# Editing an antibody against the transcription factor Pcc1

The surface this antibody covers on Pcc1, a transcription factor from Agaricomycotina fungi, is mostly helical. Two stretches of the target sequence come together to present hydrophobic side chains among polar and charged ones. All structures and effects on binding described here are a prediction model's best guesses, not measurements.

Target sequence, possibly a single domain: MSGWHSVTIKVPFASSKHALIAKQVIDVDRELQPQAVKRELSVDGNNLIASFDTLTVRLARLTVNAFLENVDLVVRTIEGFGEDAEKPPVRSQS

Starting antibody, heavy and light variable domains: VH: QVQLVQSGAEVKKPGASVKVSCKAFGYNFTDSQIHWVRQAPGQGLEWVGWIIPYIGLTRYAQKFQGRVTMTRDTSISTAYMELSRLRSDDTAVYYCARSDEQIPSVLDSWGQGTMVTVSS VL: DIQMTQSPSSVSASVGDRVTIACQASQYVSDELNWYQQRPGKAPQLLIYKASNLHSGVPSRFSGSGSGTDFTLTINSLQPEDFATYYCQQDKKGRVTFGGGTKLEIK

The two are predicted to dock like this:
Amino acid sequence: MSGWHSVTIKVPFASSKHALIAKQVIDVDRELQPQAVKRELSVDGNNLIASFDTLTVRLARLTVNAFLENVDLVVRTIEGFGEDAEKPPVRSQS
Amino acid sequence: QVQLVQSGAEVKKPGASVKVSCKAFGYNFTDSQIHWVRQAPGQGLEWVGWIIPYIGLTRYAQKFQGRVTMTRDTSISTAYMELSRLRSDDTAVYYCARSDEQIPSVLDSWGQGTMVTVSS
Amino acid sequence: DIQMTQSPSSVSASVGDRVTIACQASQYVSDELNWYQQRPGKAPQLLIYKASNLHSGVPSRFSGSGSGTDFTLTINSLQPEDFATYYCQQDKKGRVTFGGGTKLEIK
Repeated sequence: MSGWHSVTIKVPFASSKHALIAKQVIDVDRELQPQAVKRELSVDGNNLIASFDTLTVRLARLTVNAFLENVDLVVRTIEGFGEDAEKPPVRSQS
Repeated sequence: QVQLVQSGAEVKKPGASVKVSCKAFGYNFTDSQIHWVRQAPGQGLEWVGWIIPYIGLTRYAQKFQGRVTMTRDTSISTAYMELSRLRSDDTAVYYCARSDEQIPSVLDSWGQGTMVTVSS
Repeated sequence: DIQMTQSPSSVSASVGDRVTIACQASQYVSDELNWYQQRPGKAPQLLIYKASNLHSGVPSRFSGSGSGTDFTLTINSLQPEDFATYYCQQDKKGRVTFGGGTKLEIK
């Protein structure tokens, strides 16, 4: 832990249900560099909390950026499915 | 009062596909994950994958990638697992299980199981 | 994926005995380790979640301990209904793997 860089990010969602979905989706990703990056996800109320410990500042930036990209994807998925998510796909002949 | 009721036993030939259903009762279907877990006769438990019914997103164990499809119909609170290109070592009881609403992948309620037998 | 190793694969014990079952993860899983009981011919049932928390309705003779990679399930004063197979399961990062199981048989 000495010499490691720590970052904590708190992302608000519209509900605890949405925060839990985001945790479920993002949590399945494998940690590719477990000896250099440690990430923990938790939910507190409507907030997704991500804690990062990394050996270098560059790794902190990379893993935080990857996390935020995944959050954006999840938010867009929830918004799309919140309106039409329950509808079956329309099949078309081409 | 949570209950998961699965479709009945299936007998299939190698190369066929099977689709198992899992109907949920006693809770809001979109509040939890649904997992599929199989057990070959005399063997241990093997995770197949999960689906998040609220958004339809799935994750499969690497072993089943390309052969399994998990879907759901939220209007009837039902999850499905389809396994294609069946072979004899797919013979197993297939369980659906729901996750705890607050702790994903903690499987707090299980269906009765569906026996799928693959034989020539 | 994280491999889960259970030991022993089987154990014979008498009613009233204390039994300890071990589960070892190939990678750090924090406290994200669950235990299931499966009686013959039945679906598995949740016993313990997050290493040490008893699921609702589980008798206090069951306890779980451990963190990181090494976990144990302890059954104090075995009862006839405890003769079953026990599985550990990790849920770190939302990917699931089960141990190979430990069959507890009556001596």

Numbering runs sequentially along each chain rather than following an antibody scheme, and binder residues are marked heavy or light. At the start, the heavy chain's binding loops, CDR-H1 to CDR-H3, supply nearly all the contacts. Each candidate is made from, and compared with, the best design so far: the incumbent.

## Heavy tyrosine 54 to arginine

Is this binder improved by changing heavy tyrosine 54, in CDR-H2, to arginine?

Result: It appears not; predicted binding is far worse.

Heavy Tyr54 rests against target Lys17, His18 and Ile21 and hydrogen bonds to the histidine. With arginine, the antibody cannot be placed reliably on the target. Losing the flat ring probably hurts, and a positive charge near the lysine may add to the cost.

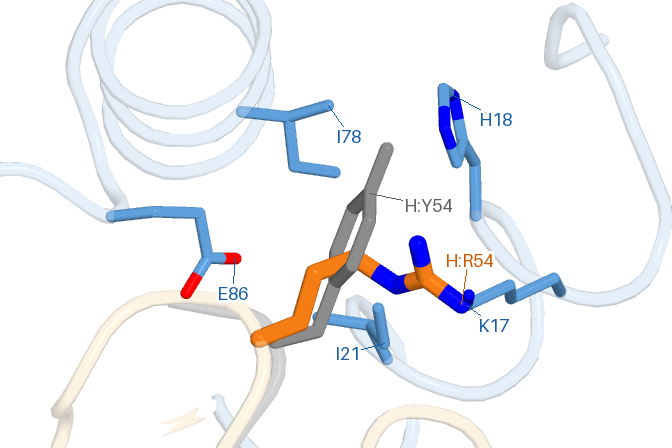
Heavy tyrosine 54 (gray) to arginine (orange), laid onto the incumbent's pose, with target Lys17, His18, Ile21, Ile78 and Glu86 in blue. Only one of the repeated predictions is pictured each time, with dashes for its possible hydrogen bonds; the text goes by what most predictions agree on, which may be fewer bonds.

## Light valine 29 to isoleucine

Would the binder bind better or worse after changing light valine 29, in CDR-L1, to isoleucine?

Result: Neither; it is predicted to be similar, and the incumbent stays.

Neither side chain keeps hold of the target. Elsewhere, light Lys93 comes to lie against target Asp27, and light Arg95 is no longer close to the like-charged target Arg30, but these shifts bring no clear advantage.

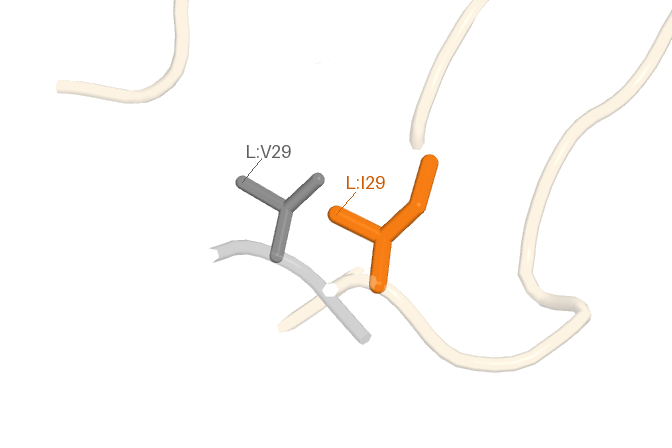
Light valine 29 to isoleucine, with no target residue near enough to draw.

## Heavy tyrosine 54 to aspartate

Does changing heavy tyrosine 54 to aspartate weaken or strengthen binding?

Result: It greatly weakens predicted binding.

No dependable binding arrangement emerges. Aspartate is short and negative, a poor stand-in for a ring lying against target Ile21. Since both charges fare badly here, the missing tyrosine looks like the common cause.

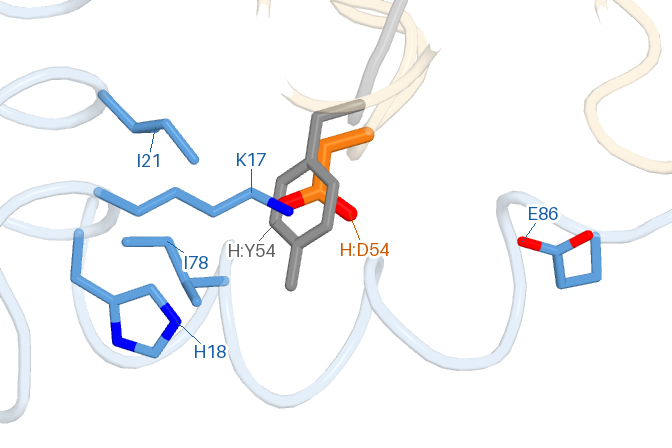
Heavy tyrosine 54 to aspartate, with target Lys17, His18, Ile21, Ile78 and Glu86.

## Heavy tyrosine 54 to glutamate

Would changing heavy tyrosine 54 to glutamate disrupt binding?

Result: Yes, modelled binding is worse.

Glutamate reaches one carbon farther than aspartate, and the setback is smaller. It still lacks the aromatic face that meets target His18 and Ile21, and the complex is too uncertain to explain the difference between the two acids.

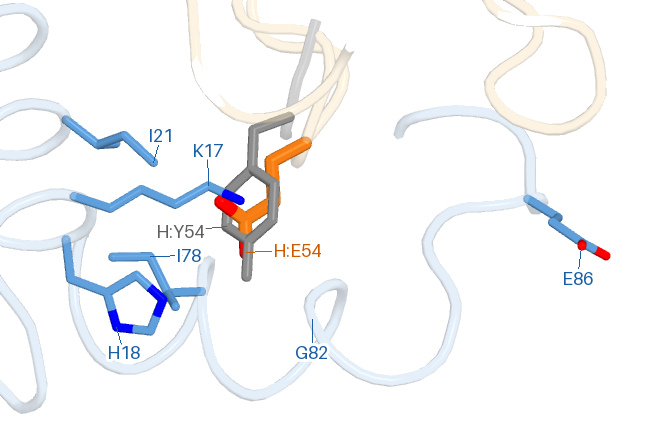
Heavy tyrosine 54 to glutamate, with target Lys17, His18, Ile21, Ile78, Gly82 and Glu86.

## Light glycine 94 to arginine

Would changing light glycine 94, in CDR-L3, to arginine make a stronger or a weaker candidate?

Result: Weaker, the prediction suggests.

Light Gly94 has no lasting contact with the target, yet arginine leaves the antibody's placement in doubt. The contacts do not explain this. The loop may need glycine's flexibility, or may lack room for a long, charged side chain.

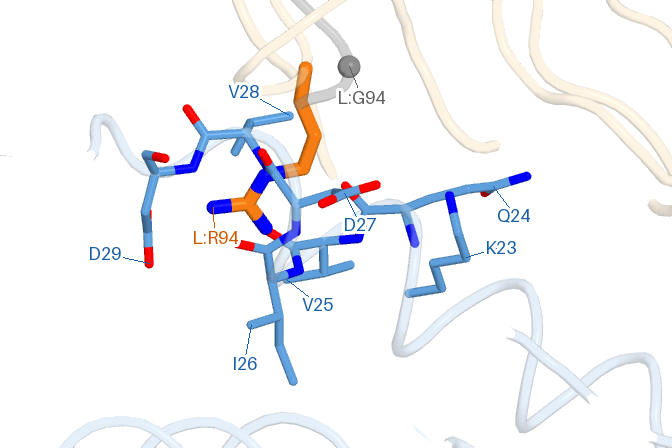
Light glycine 94 to arginine, laid onto the incumbent's pose, with target Lys23 through Asp29.

## Heavy arginine 59 to phenylalanine

Is the binder improved by changing heavy arginine 59, in CDR-H2, to phenylalanine?

Result: It appears so; predicted binding is far better, and this candidate becomes the incumbent.

Both side chains sit against target Val28. Valine offers nothing to satisfy arginine's charge, so a nonpolar ring is plausibly the better partner. Light Arg95 also gains packing against target Arg30, which may contribute. A contact can keep its partner and still change greatly in quality.

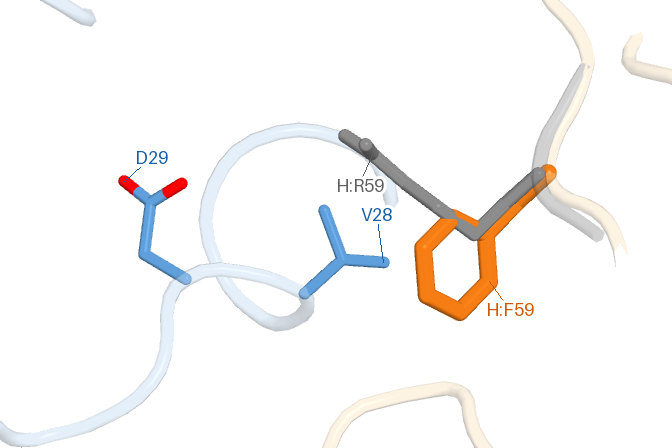
Heavy arginine 59 to phenylalanine, with target Val28 and Asp29.

## Heavy glutamine 33 to histidine

Would binding be better or worse after changing heavy glutamine 33, in CDR-H1, to histidine?

Result: Worse, according to the model.

In the incumbent, heavy Gln33 both hydrogen bonds to target Gln24 and fits against it. Histidine keeps only the bond, perhaps because its ring is less adaptable. Among other shifts, heavy Glu101 gains a salt bridge to target Lys17, but heavy Thr30 loses its hydrogen bond to that lysine and light Asp1 its salt bridge to target Arg30.

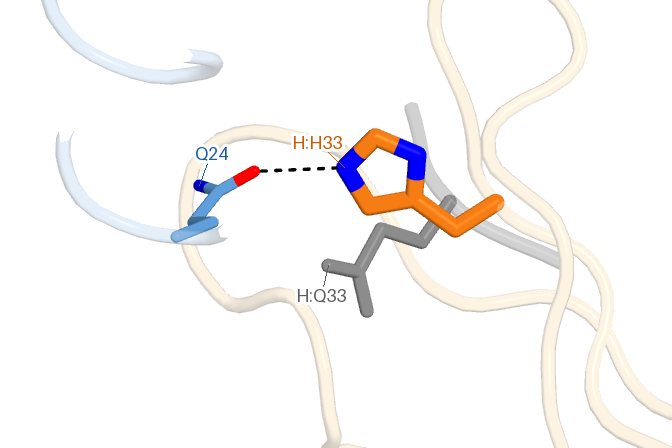
Heavy glutamine 33 to histidine, with target Gln24.

## Heavy threonine 30 to glutamine

Does changing heavy threonine 30, in CDR-H1, to glutamine weaken or strengthen binding?

Result: It is predicted to weaken it.

Heavy Thr30 holds target Lys17 through backbone and side-chain hydrogen bonds, whereas glutamine only grazes it. Heavy Tyr54 also loses contact with target Glu86. Glutamine can form hydrogen bonds, but its longer reach probably misplaces its polar end.

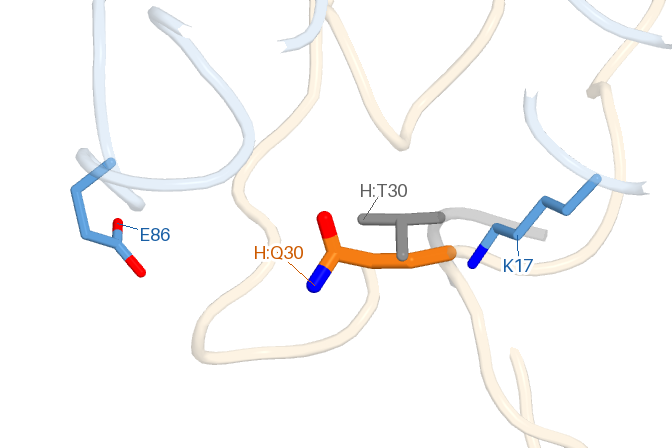
Heavy threonine 30 to glutamine, with target Lys17 and Glu86.

## Heavy tyrosine 54 to valine

Would changing heavy tyrosine 54 to valine disrupt binding?

Result: Yes, binding is expected to suffer.

The incumbent's tyrosine spans target Lys17, His18, Ile21, Gly82 and Glu86. Valine merely brushes target Lys17, Ile21 and Phe81, and the hydrogen bond to the histidine disappears, as does the one from heavy Thr30 to the lysine. Being hydrophobic seems insufficient without the reach.

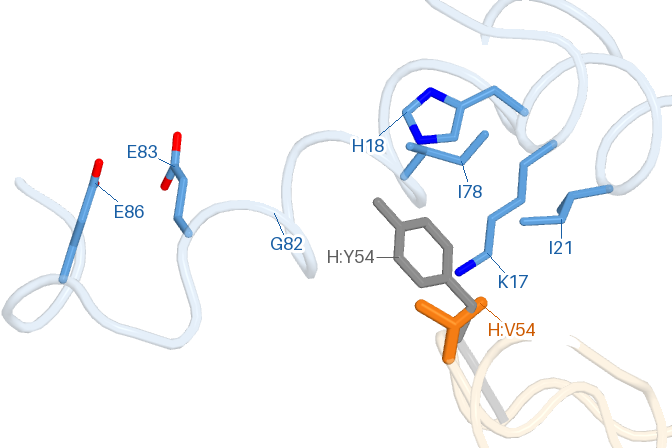
Heavy tyrosine 54 to valine, with target residues including Lys17, His18, Ile21, Gly82 and Glu86.

## Heavy tryptophan 50 to isoleucine

Would changing heavy tryptophan 50, in CDR-H2, to isoleucine give a stronger or a weaker candidate?

Result: Weaker, as modelled.

Heavy Trp50 leans on target Val28, while the smaller isoleucine finds no consistent partner. The antibody shifts on the target: heavy Ile52 trades target Ile21 for Val25, and heavy Glu101 engages target Lys17 as heavy Thr30 loses its bond there. The bulky ring may help set the antibody's position.

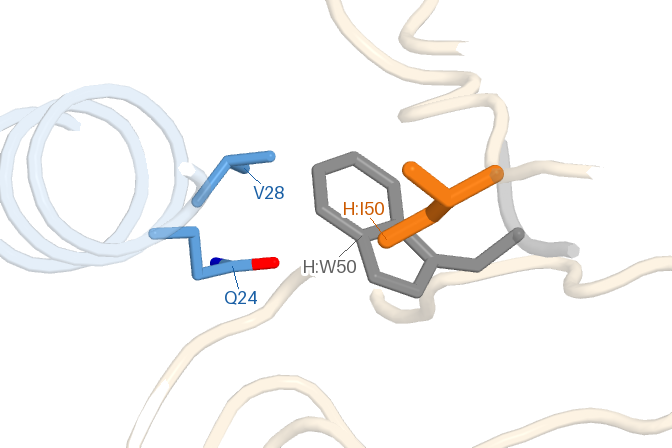
Heavy tryptophan 50 to isoleucine, with target Gln24 and Val28.

## Heavy glutamate 101 to isoleucine

Is the binder improved by changing heavy glutamate 101, in CDR-H3, to isoleucine?

Result: It appears so; computed binding is better, and the edit joins heavy Phe59 in the incumbent.

The glutamate only skims target Leu20. Isoleucine nestles against target Ile21 and Gln24 and adds a backbone hydrogen bond with the latter. A nonpolar side chain likely suits this partly hydrophobic helix face better than an unpaired charge. A possible repulsion between light Lys93 and target Arg39 also disappears.

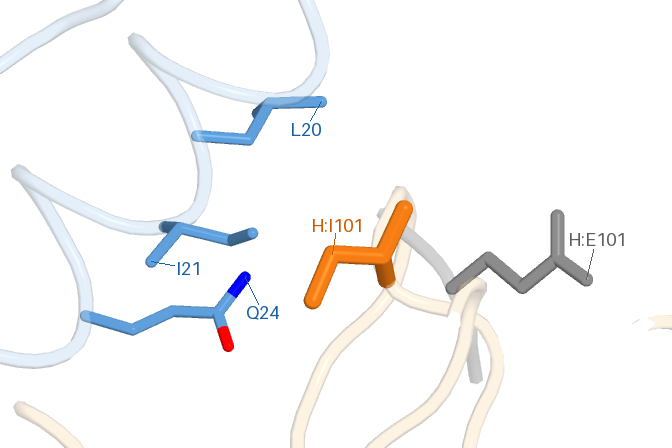
Heavy glutamate 101 to isoleucine, with target Leu20, Ile21 and Gln24.

## Heavy threonine 58 to methionine

Would the binder bind better or worse after changing heavy threonine 58, in CDR-H2, to methionine?

Result: Neither; binding is expected to be similar, so threonine stays.

Heavy Thr58 makes a backbone hydrogen bond with target Gln93, and methionine has no stable contact. That glutamine is almost at the end of the target chain, where residues are often mobile, so the bond may be worth little.

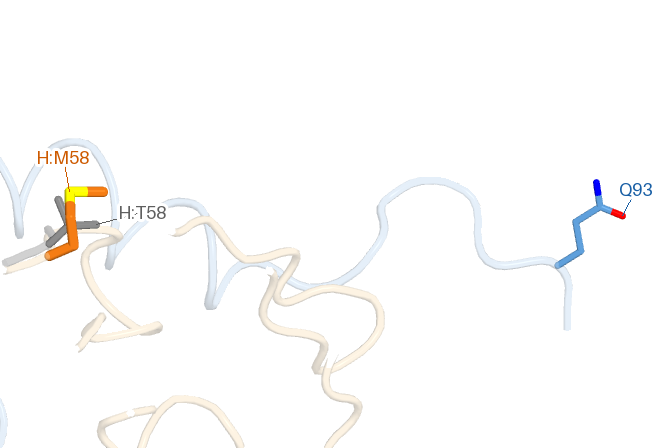
Heavy threonine 58 to methionine, with target Gln93.

## Heavy tyrosine 54 to threonine

Does changing heavy tyrosine 54 to threonine weaken or strengthen binding?

Result: It weakens modelled binding.

Of the tyrosine's partners, threonine keeps only target Ile21. It too has a hydroxyl, but apparently on too short a stalk to reach target His18. Nearby, heavy Ile52 takes over packing against target Gln24 from heavy Ile101.

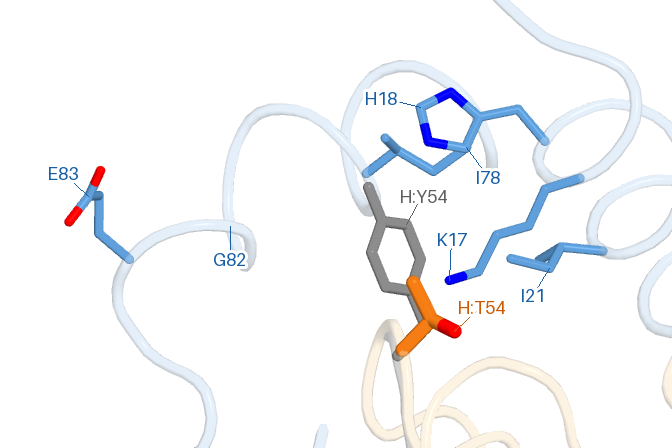
Heavy tyrosine 54 to threonine, with target residues including Lys17, His18, Ile21 and Gly82.

## Heavy aspartate 31 to lysine

Would changing heavy aspartate 31, in CDR-H1, to lysine disrupt binding?

Result: Yes, predicted binding is severely disrupted.

Heavy Asp31 forms a salt bridge with target Lys17. After the charge reversal, the model finds no convincing complex. The likely reason is that an attraction has become a repulsion between two lysines.

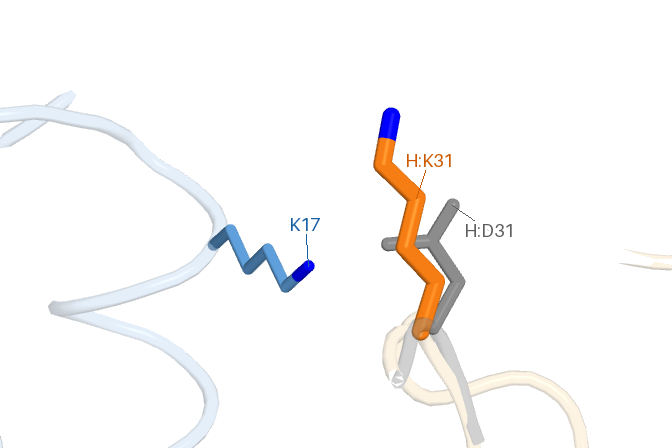
Heavy aspartate 31 to lysine, laid onto the incumbent's pose, with target Lys17.

## Heavy tyrosine 54 to glutamine

Would changing heavy tyrosine 54 to glutamine make a stronger or a weaker candidate?

Result: Weaker, it seems from the prediction.

Glutamine hydrogen bonds to target Lys17 and touches target Ile21, while heavy Gln102 picks up target Leu20. However, the contacts with target His18 and Gly82 are gone. A slender polar chain apparently cannot replace the ring's broad coverage.

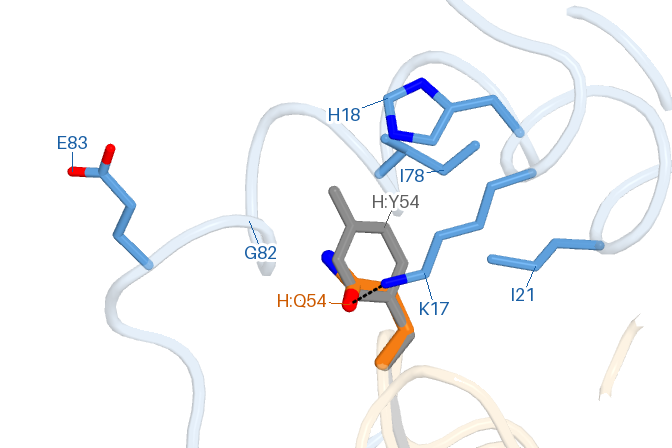
Heavy tyrosine 54 to glutamine, with target residues including Lys17, His18, Ile21 and Gly82.

## Heavy leucine 57 to phenylalanine

Is the binder improved by changing heavy leucine 57, in CDR-H2, to phenylalanine?

Result: It appears so; predicted binding is better, and this candidate becomes the incumbent.

Leucine contacts target Val25, Thr77, Pro89 and Arg91. Phenylalanine keeps target Val25, gives up the others and adds target Val28. A snug fit over two valines a helical turn apart may be worth more than scattered contacts, some with the target's tail.

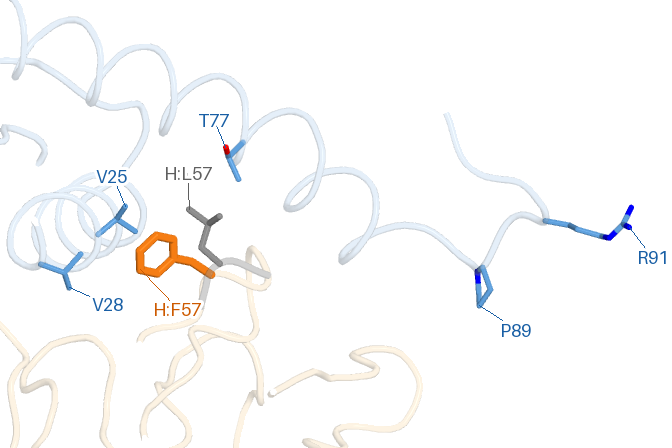
Heavy leucine 57 to phenylalanine, with target Val25, Val28, Thr77, Pro89 and Arg91.

## Heavy isoleucine 101 to leucine

Would binding be better or worse after changing heavy isoleucine 101 to leucine?

Result: Neither; computed binding is similar, and isoleucine stays.

Leucine preserves the contact with target Ile21 and the backbone hydrogen bond with target Gln24, while exchanging packing against that glutamine for target Lys17. The position seems to accept either branched hydrophobic shape.

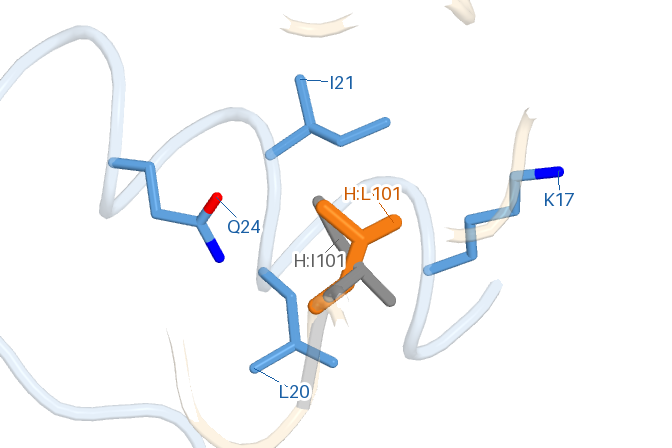
Heavy isoleucine 101 to leucine, with target Lys17, Leu20, Ile21 and Gln24.

## Heavy isoleucine 52 to leucine

Does changing heavy isoleucine 52, in CDR-H2, to leucine weaken or strengthen binding?

Result: Neither; predicted binding holds steady, and the incumbent is kept.

Isoleucine sits against target Ile21, whereas leucine makes only glancing contact with target Ile21, Gln24 and Val25. Neighbours may compensate: heavy Trp50 gains target Gln24, and heavy Ile101 moves its packing from that glutamine to target Leu20.

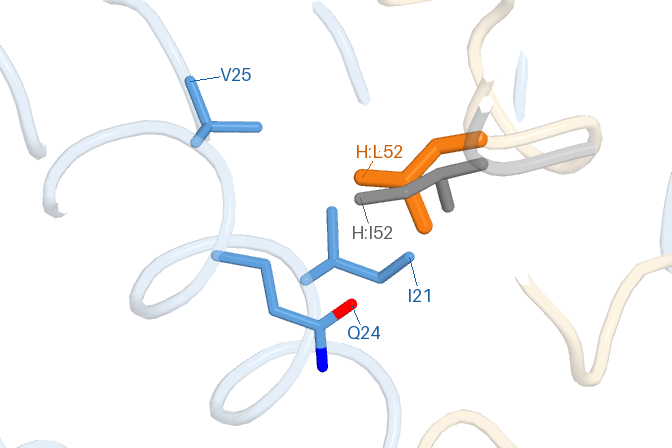
Heavy isoleucine 52 to leucine, with target Ile21, Gln24 and Val25.

## The design with heavy Phe57, Phe59 and Ile101

The best design overall carries three heavy-chain edits: arginine 59 to phenylalanine, glutamate 101 to isoleucine and leucine 57 to phenylalanine. It is predicted to bind far better than the start, and its interface is modelled with confidence.

Final sequence: VH: QVQLVQSGAEVKKPGASVKVSCKAFGYNFTDSQIHWVRQAPGQGLEWVGWIIPYIGFTFYAQKFQGRVTMTRDTSISTAYMELSRLRSDDTAVYYCARSDIQIPSVLDSWGQGTMVTVSS VL: DIQMTQSPSSVSASVGDRVTIACQASQYVSDELNWYQQRPGKAPQLLIYKASNLHSGVPSRFSGSGSGTDFTLTINSLQPEDFATYYCQQDKKGRVTFGGGTKLEIK

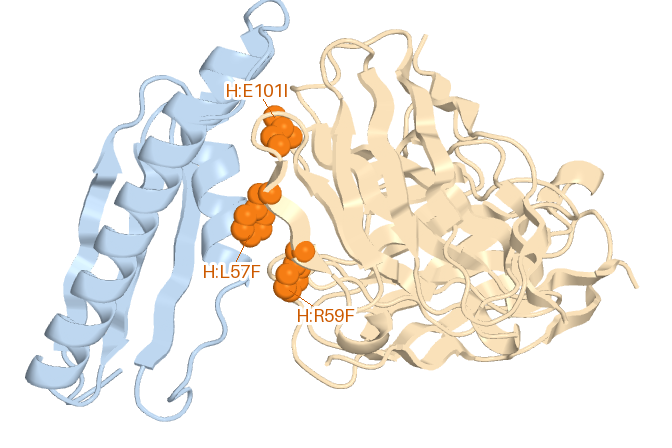
The whole final complex, with the target pale blue, the binder pale orange and the side chains that differ from the start as orange spheres.

## What Pcc1 wants from a binder

The predictions favor nonpolar cover along the target helix bearing Ile21, Val25 and Val28. That means aromatic rings at heavy 50, 57 and 59, gathered around target Val28, and isoleucine or leucine at heavy 52 and 101, near target Ile21. Heavy Ile55 also contacts target Ile21, Thr77 and Ile78, though no candidate tests it.

They also favor well-placed polar partners: heavy Thr30 and Asp31 for target Lys17, and heavy Gln33 for target Gln24. At heavy 54, tyrosine combines broad packing with hydrogen bonds to target His18 and Glu86 in the final design, and it outranks every replacement tried, none of them aromatic.

The predictions argue against charged or smaller side chains at heavy 54, lysine at heavy 31, less bulk at heavy 50, a return to the charged residues at heavy 59 and 101, and arginine in place of light Gly94.